Designing a minibinder against a DUF3253 domain-containing protein

The surface this binder covers is a largely helical patch on a DUF3253 domain-containing protein from Cyclobacteriaceae, where hydrophobic side chains lie beside a cluster of charged ones. Every structure and outcome here is computed, and nothing said about binding has been measured.

Target sequence: MSISIPSDHPHILADAIMEMCRVKKGESFCPSEVVKWIYPESWYHFMEEVTTEMMKLYQSGKIEVTQNHLPIPMEGIPKGEVRIKAKF

Starting minibinder, 85 residues: SREEKRERIEKAEELFEQLKGLDEGQYDEAEELAEELEEFLEGQGFSEEKAEQIARVFMVIARILFSGYEEDAEDVLEPMKKQLQ

Folding the sequences together gives this model.
């Protein structure tokens, strides 16, 4: 396994999500866009982790997360592509 | 060129050190440094889109630093530098 996974640094992806929220100014984006910013050649290895950090931010009320234009459940891990956007 | 690549790495490291000198929450000041990086890259022939993308990663580093996680910010600096090649 030659790809580094930031298992000890959960704040990297959480802060990347929040920065994309700031940049998008209310437009939605998917979690893959966030990891592609930092790790363009290896982004798919970080999809589970960015989804986990997304759910933490969602559960704490910092972001909105939808699927098929409806809010996702606050518990569990979503199946399929979701959209993130800034709250407010 | 090799010299331009070295200049890009040195510029990024210089701006990272300036970023570390900011107080927590100084996002406008961090954005000014990100714009300096963006303009520098465009001056070396990077597209507006690529330069802007790298400036956005720089702002992720700023957010991590403002959260107090310097080691994590350094860890993001490395993949950002990779994109300067």
């Amino acid at each position: 396994m030659s790809i580094s996974i930031p298992s000890d640094h959960p704040h990297i992806l959480a802060d990347a999500i929040m920065e994309m929220c700031r940049v998008k100014k209310g437009e939605s984006f998917c979690p893959s866009e966030v990891v592609k910013w930092i790790y363009p050649e290896s982004w798919y290895h970080f999809m589970e982790e960015v989804t986990t950090e997304m759910m933490k931010l969602y559960q704490s009320g910092k972001i909105e997360v939808t699927q098929n234009h409806l809010p996702i459940p606050m518990e569990g891990i979503p199946k399929g592509e979701v959209r993130i956007k800034a709250k407010f | 060129s090799r010299e331009e690549k070295r200049e890009r790495i040195e510029k990024a490291e210089e701006l990272f050190e300036q970023l570390k000198g900011l107080d927590e929450g100084q996002y406008d000041e961090a954005e000014e440094l990100a714009e300096e990086l963006e303009e520098f890259l465009e001056g070396q022939g990077f597209s507006e889109e690529k330069a802007e993308q790298i400036a956005r990663v720089f702002m992720v580093i700023a957010r991590i630093l403002f959260s107090g996680y310097e080691e994590d910010a350094e860890d993001v600096l490395e993949p950002m530098k990779k994109q300067l090649q």

One target helix presents His11, Ile12, Asp15, Ala16, Met18, Glu19, Met20, Arg22 and Val23. Another supplies Val34, Trp37 and Ile38, while His9, Tyr39 and Pro40 lie in flanking loops. The starting binder lays its third helix across this patch, with its Val57 and Val60 on the target's Trp37 and its Arg63 in a salt bridge with the target's Glu19. Its fourth helix reaches the target's His9, Ile12 and the stretch from Trp37 to Pro40.

Each candidate carries one mutation in the binder and is compared with the parent sequence, meaning the best design up to that point.

Candidate 1. V57Y replaces a valine in the binder's third helix that rests against the target's Trp37. The mutation is predicted to be harmful and is not kept. Tyr57 touches the target's Trp37 and Ile38 and hydrogen-bonds to the Ile38 backbone, but the binder shifts. Its Glu52 gains a salt bridge to the target's Lys25, while its Glu31, Arg63 and Ile64 lose contacts with the target's Arg22, Met18 and Asp15, respectively. The ring probably needs more room than the original pose allows.

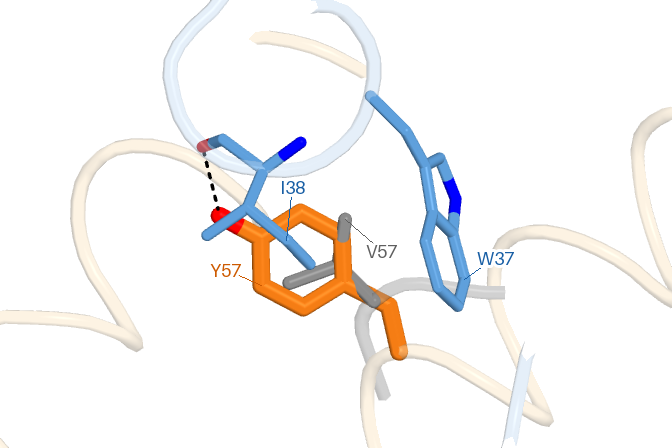
V57Y beside the target's Trp37 and Ile38, with the old side chain in gray, the new one in orange and target residues in blue. The close-ups each come from a single predicted structure, whose polar contacts are dashed; the discussion ignores those that don't recur across predictions.

Candidate 2. D72E lengthens an aspartate in the fourth helix that hydrogen-bonds to the target's His9 and lies against His9 and Ile12. This candidate ranks far lower and is dropped. The prediction offers no reliable placement of the binder, so there are no new contacts to interpret, and the reason such a conservative change costs so much is unclear.

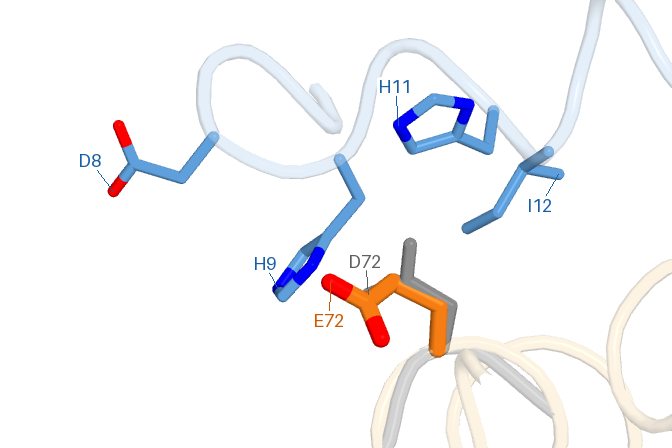
D72E overlaid on the parent's pose, with the target's Asp8, His9, His11 and Ile12.

Candidate 3. Q53R changes a third-helix glutamine that has no consistent contact with the target. It is predicted to be helpful, and the candidate becomes the parent sequence. Arg53 now lies against the target's Trp37. Arginine has a long reach and a flat, positively charged tip that suits an aromatic ring, which may explain the gain.

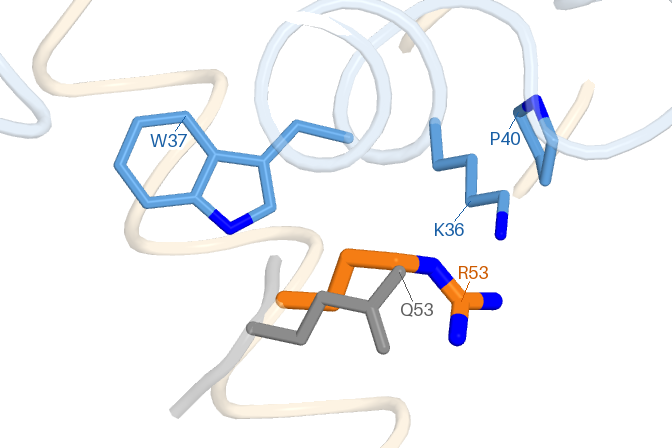
Q53R with the target's Lys36, Trp37 and Pro40.

Candidate 4. D75F puts an aromatic ring in place of a fourth-helix aspartate that touches the target's His9. The prediction is that this is very harmful, and the parent stands. Phe75 contacts the target's Met1 and Ile12, while the binder's Arg53 comes away from Trp37. Losing that contact at the far side of the interface may contribute, though the link to the mutation is uncertain.

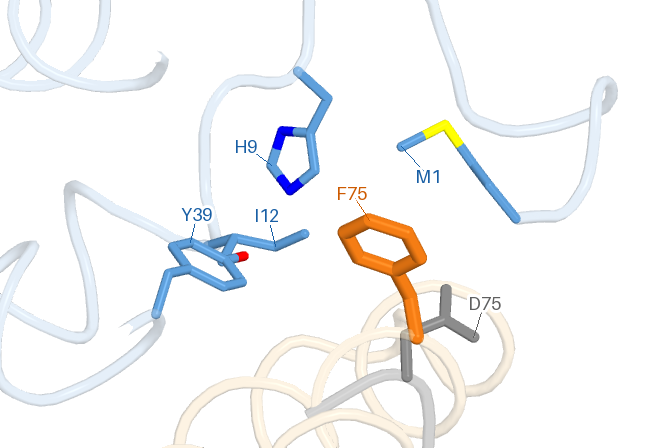
D75F with the target's Met1, His9, Ile12 and Tyr39.

Candidate 5. G25S alters a binder loop glycine that makes no lasting contact with the target. The candidate ranks higher, so Ser25 joins Arg53 in the parent sequence. The serine also stays clear of the target, but the binder's Val57 gains contact with the target's Ile38. Serine allows fewer backbone conformations than glycine and may steady the loop, although the contacts cannot establish this indirect explanation.

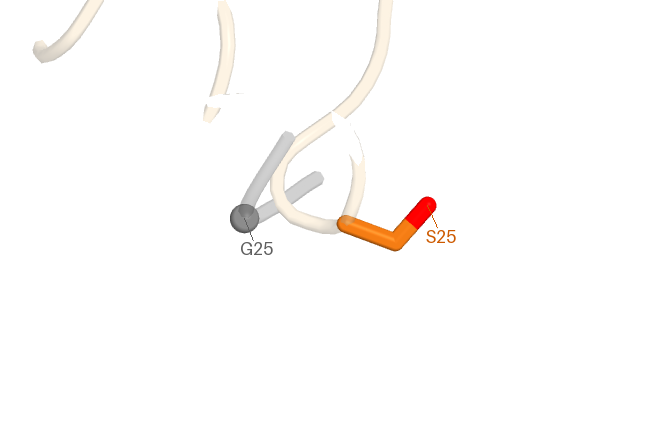
G25S, with no target residue near enough to be drawn.

Candidate 6. D72N removes the charge from the binder's Asp72, which in this parent lies against the target's His9 and hydrogen-bonds to both His9 and His11. The mutation is predicted to be harmless, but with no gain it is not adopted. Asn72 gives up those hydrogen bonds and touches the target's Ile12 instead. Neither the charge nor the bonds to the histidines seem essential in this background.

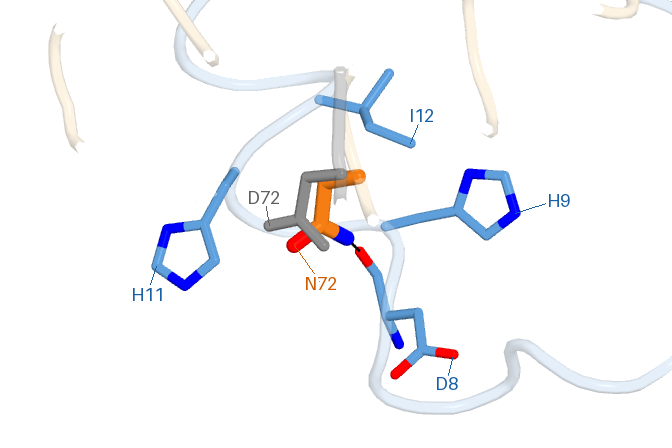
D72N with the target's Asp8, His9, His11 and Ile12.

Candidate 7. V57Q brings a polar amide to the binder's Val57, which now sits against the target's Trp37 and Ile38. It ranks much lower and is discarded. No dependable complex emerges from the prediction. Taken with the tyrosine result, this suggests that the position prefers a compact hydrophobic side chain, since both replacements are longer and carry a polar group toward a nonpolar surface.

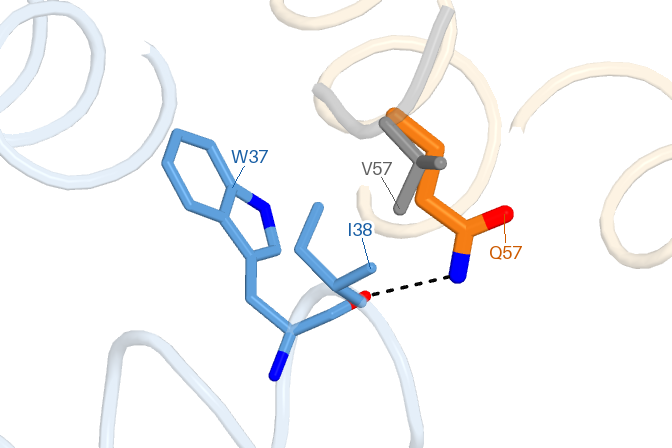
V57Q with the target's Trp37 and Ile38.

Candidate 8. D72E is tried again, now on the parent containing Ser25 and Arg53, where Asp72 hydrogen-bonds to the target's His9 and His11. This time the ranking hardly moves, and the parent is retained. Glu72 lies against His11 without those hydrogen bonds, and the binder's Asp75 picks up contact with His9. The improved parent may hold its pose well enough to absorb the change. The earlier failure is therefore no general rule against glutamate here.

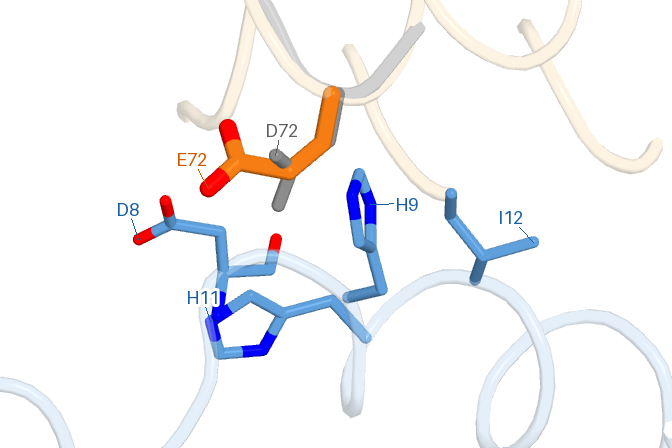
D72E with the target's Asp8, His9, His11 and Ile12.

Candidate 9. R56F replaces a third-helix arginine that touches the target's Val23 and Trp37 and forms a salt bridge with Glu19, while sitting near the positive charge of Arg22. The mutation is predicted to be helpful and is carried forward. Phe56 settles among the target's Ala16, Glu19, Met20, Trp37 and Ile38, and the binder's Val57 and Val60 cease touching Trp37. The ring appears to fill a mostly hydrophobic pocket between the target helices. That packing, perhaps with relief of the charge repulsion, seems to outweigh the lost salt bridge.

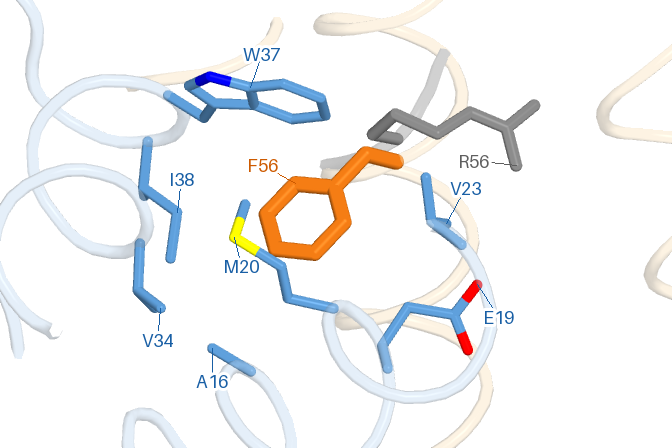
R56F among the target's Ala16, Glu19, Met20, Val23, Val34, Trp37 and Ile38.

Candidate 10. F56L substitutes a smaller hydrophobic side chain for the ring lying against the target's Ala16, Glu19, Met20, Trp37 and Ile38. The result ranks far lower, so Phe56 stays. Leu56 reaches only the target's Val23 and Trp37, much as arginine did. The binder's Val57 also loses the target's Ile38, although its Asp75 gains a hydrogen bond to His9. Hydrophobicity alone seems insufficient, and the pocket probably needs the size and flat shape of the ring.

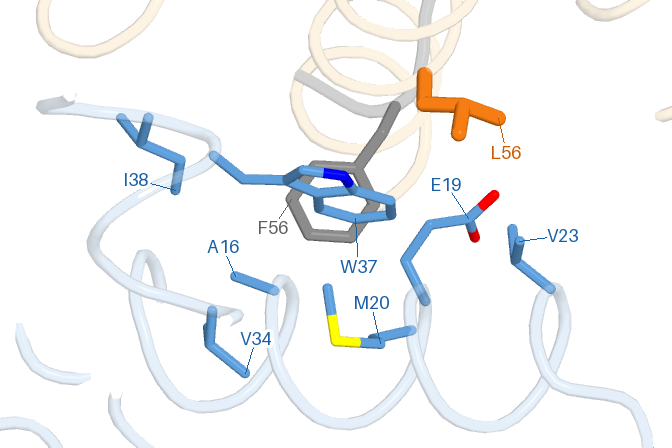
F56L among the target's Ala16, Glu19, Met20, Val23, Val34, Trp37 and Ile38.

Candidate 11. S67Q extends a third-helix serine that only grazes the target's Asp15. The change is predicted to be harmless without being helpful, and it is left out. Gln67 is long enough to hydrogen-bond to Asp15. Such a bond at the edge of an interface may be worth little, because both partners could otherwise bond to water.

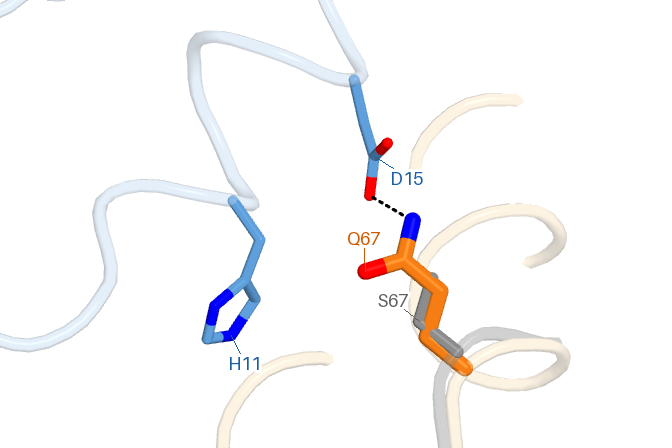
S67Q with the target's His11 and Asp15.

Candidate 12. I64V trims a third-helix isoleucine that rests on the target's Ile12 and Asp15. The candidate ranks about level with the parent, which keeps Ile64. Val64 touches the same target residues. A branched hydrophobic side chain of either size appears to be enough here.

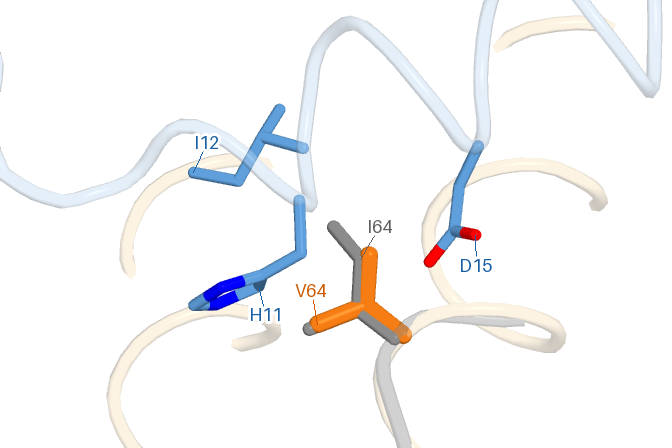
I64V with the target's His11, Ile12 and Asp15.

Candidate 13. D75F returns in a parent that has since acquired Ser25 and Phe56, and whose Asp75 merely brushes the target's Ile3. Here it is predicted to be harmless, though it earns no place in the parent. Phe75 lies against the target's Pro6, a different partner from those it found before. The ring seems to have no fixed site near the target's N-terminus, and its effect probably depends on the rest of the binder.

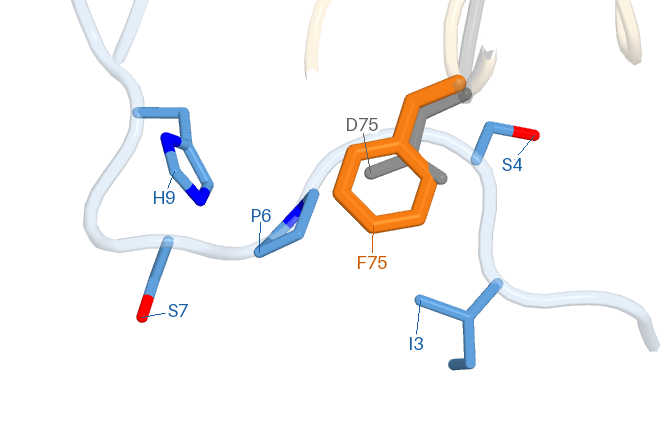
D75F with the target's Ile3, Ser4, Pro6, Ser7 and His9.

Candidate 14. K5V replaces a lysine in the binder's first helix that has no regular contact with the target. The ranking is essentially unchanged, and Lys5 remains. Val5 makes no regular contact either, so the position is probably too far from the interface to matter much.

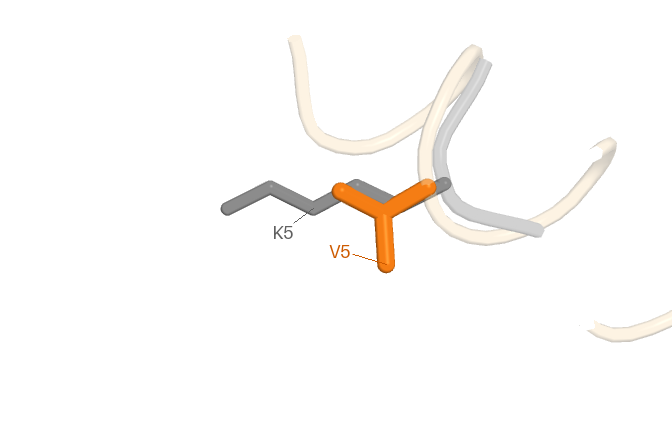
K5V, with no target residue close enough to appear.

Candidate 15. E31M removes a second-helix glutamate that lies along the target's Arg22 and forms a salt bridge with it. The mutation is predicted to be harmless, and the parent goes on unaltered. Met31 keeps the contact with Arg22 but cannot pair with its charge. The salt bridge thus looks dispensable, at least when another long side chain lies against the arginine.

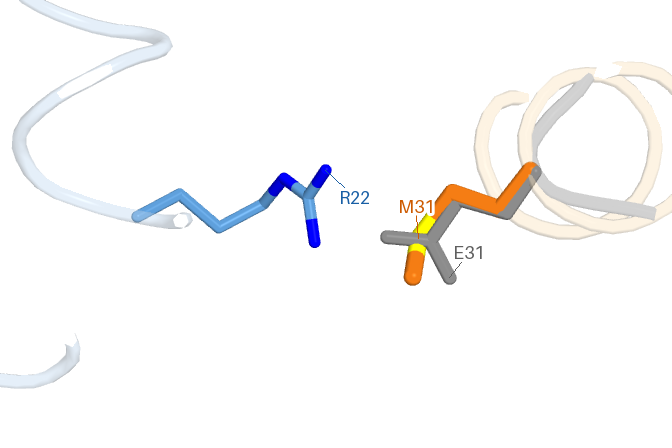
E31M beside the target's Arg22.

Candidate 16. V76D introduces a negative charge at a fourth-helix valine that sits on the target's Ile12. This is predicted to be harmful, and Val76 is kept. Asp76 still touches Ile12, and the binder's Val60 gains contact with the target's Asp15. The likely cost lies in taking a carboxylate partly out of water and pressing it against a hydrocarbon side chain that cannot compensate.

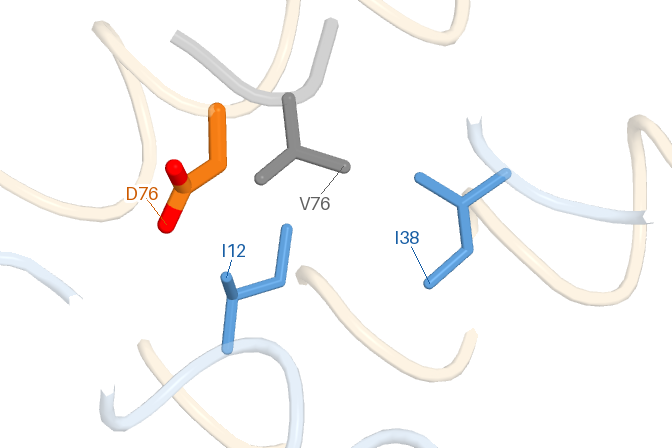
V76D with the target's Ile12 and Ile38.

Candidate 17. D72V places a nonpolar residue at the binder's Asp72, which currently hydrogen-bonds to the target's His9 and touches His9 and Ile12. The candidate ranks neither higher nor lower to any real degree and is not taken up. Val72 keeps only the Ile12 contact. Together with asparagine and the second glutamate result, this suggests a tolerant position once the rest of the interface has improved.

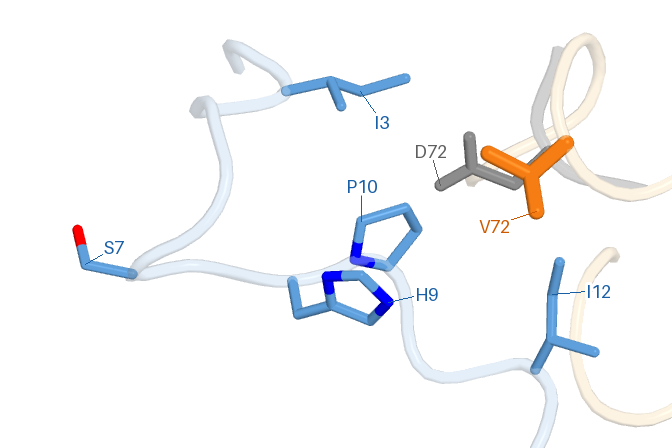
D72V with the target's Ile3, Ser7, His9, Pro10 and Ile12.

Candidate 18. P79G removes the ring of a fourth-helix proline that leans on the target's Tyr39. It ranks lower, and the proline stays. Gly79 has no persistent contact with the target. The loss probably reflects the missing packing against the tyrosine, and a more flexible backbone may add to it.

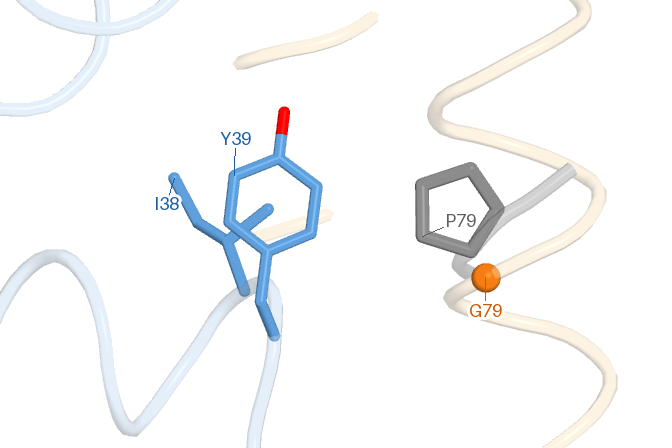
P79G with the target's Ile38 and Tyr39.

The best design overall is candidate 9, which carries G25S+Q53R+R56F. It ranks far higher than the starting binder, and its interface is predicted with confidence.

Final sequence: SREEKRERIEKAEELFEQLKGLDESQYDEAEELAEELEEFLEGQGFSEEKAERIAFVFMVIARILFSGYEEDAEDVLEPMKKQLQ

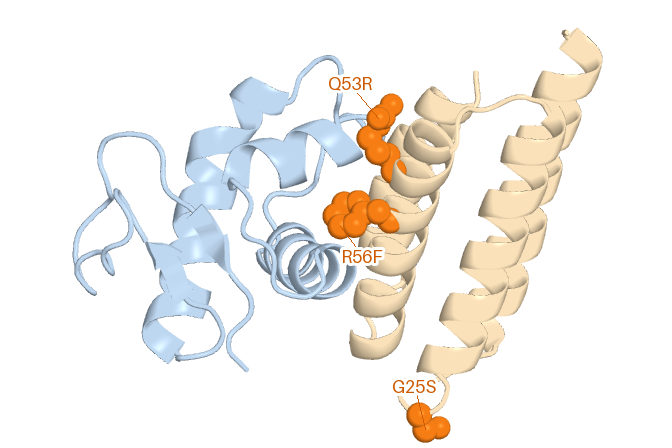
The whole final complex, with the target in pale blue, the binder in pale orange and the side chains that differ from the start as orange spheres.

For this target, the predictions favor a hydrophobic center built on the binder's third helix. Position 56 does best with phenylalanine, which fills the pocket formed by the target's Ala16, Glu19, Met20, Trp37 and Ile38. Beside it, they favor a compact valine at 57 against the target's Ile38 and an arginine at 53 against Trp37. The target's Ile12 is best met by nonpolar residues, with valine at binder position 76 and either isoleucine or valine at 64, while the binder's Pro79 covers the target's Tyr39. Away from the interface, serine is preferred to glycine at binder position 25.

The final model also places the binder's Tyr27, Met59, Val60 and Arg63 around the target's Glu19, its Tyr69 on His11, and its Gln83 against the backbone of Trp37 and Ile38. These positions were never varied, so their requirements remain open. The polar contacts tested at binder positions 31, 67 and 72 add little to predicted binding in the improved designs, although glutamate at 72 and phenylalanine at 75 each fare badly in an earlier parent. The changes to avoid, according to the predictions, are shrinking the ring at 56 to leucine, putting a long or polar side chain at 57, placing a negative charge at 76, and replacing the proline at 79 with glycine.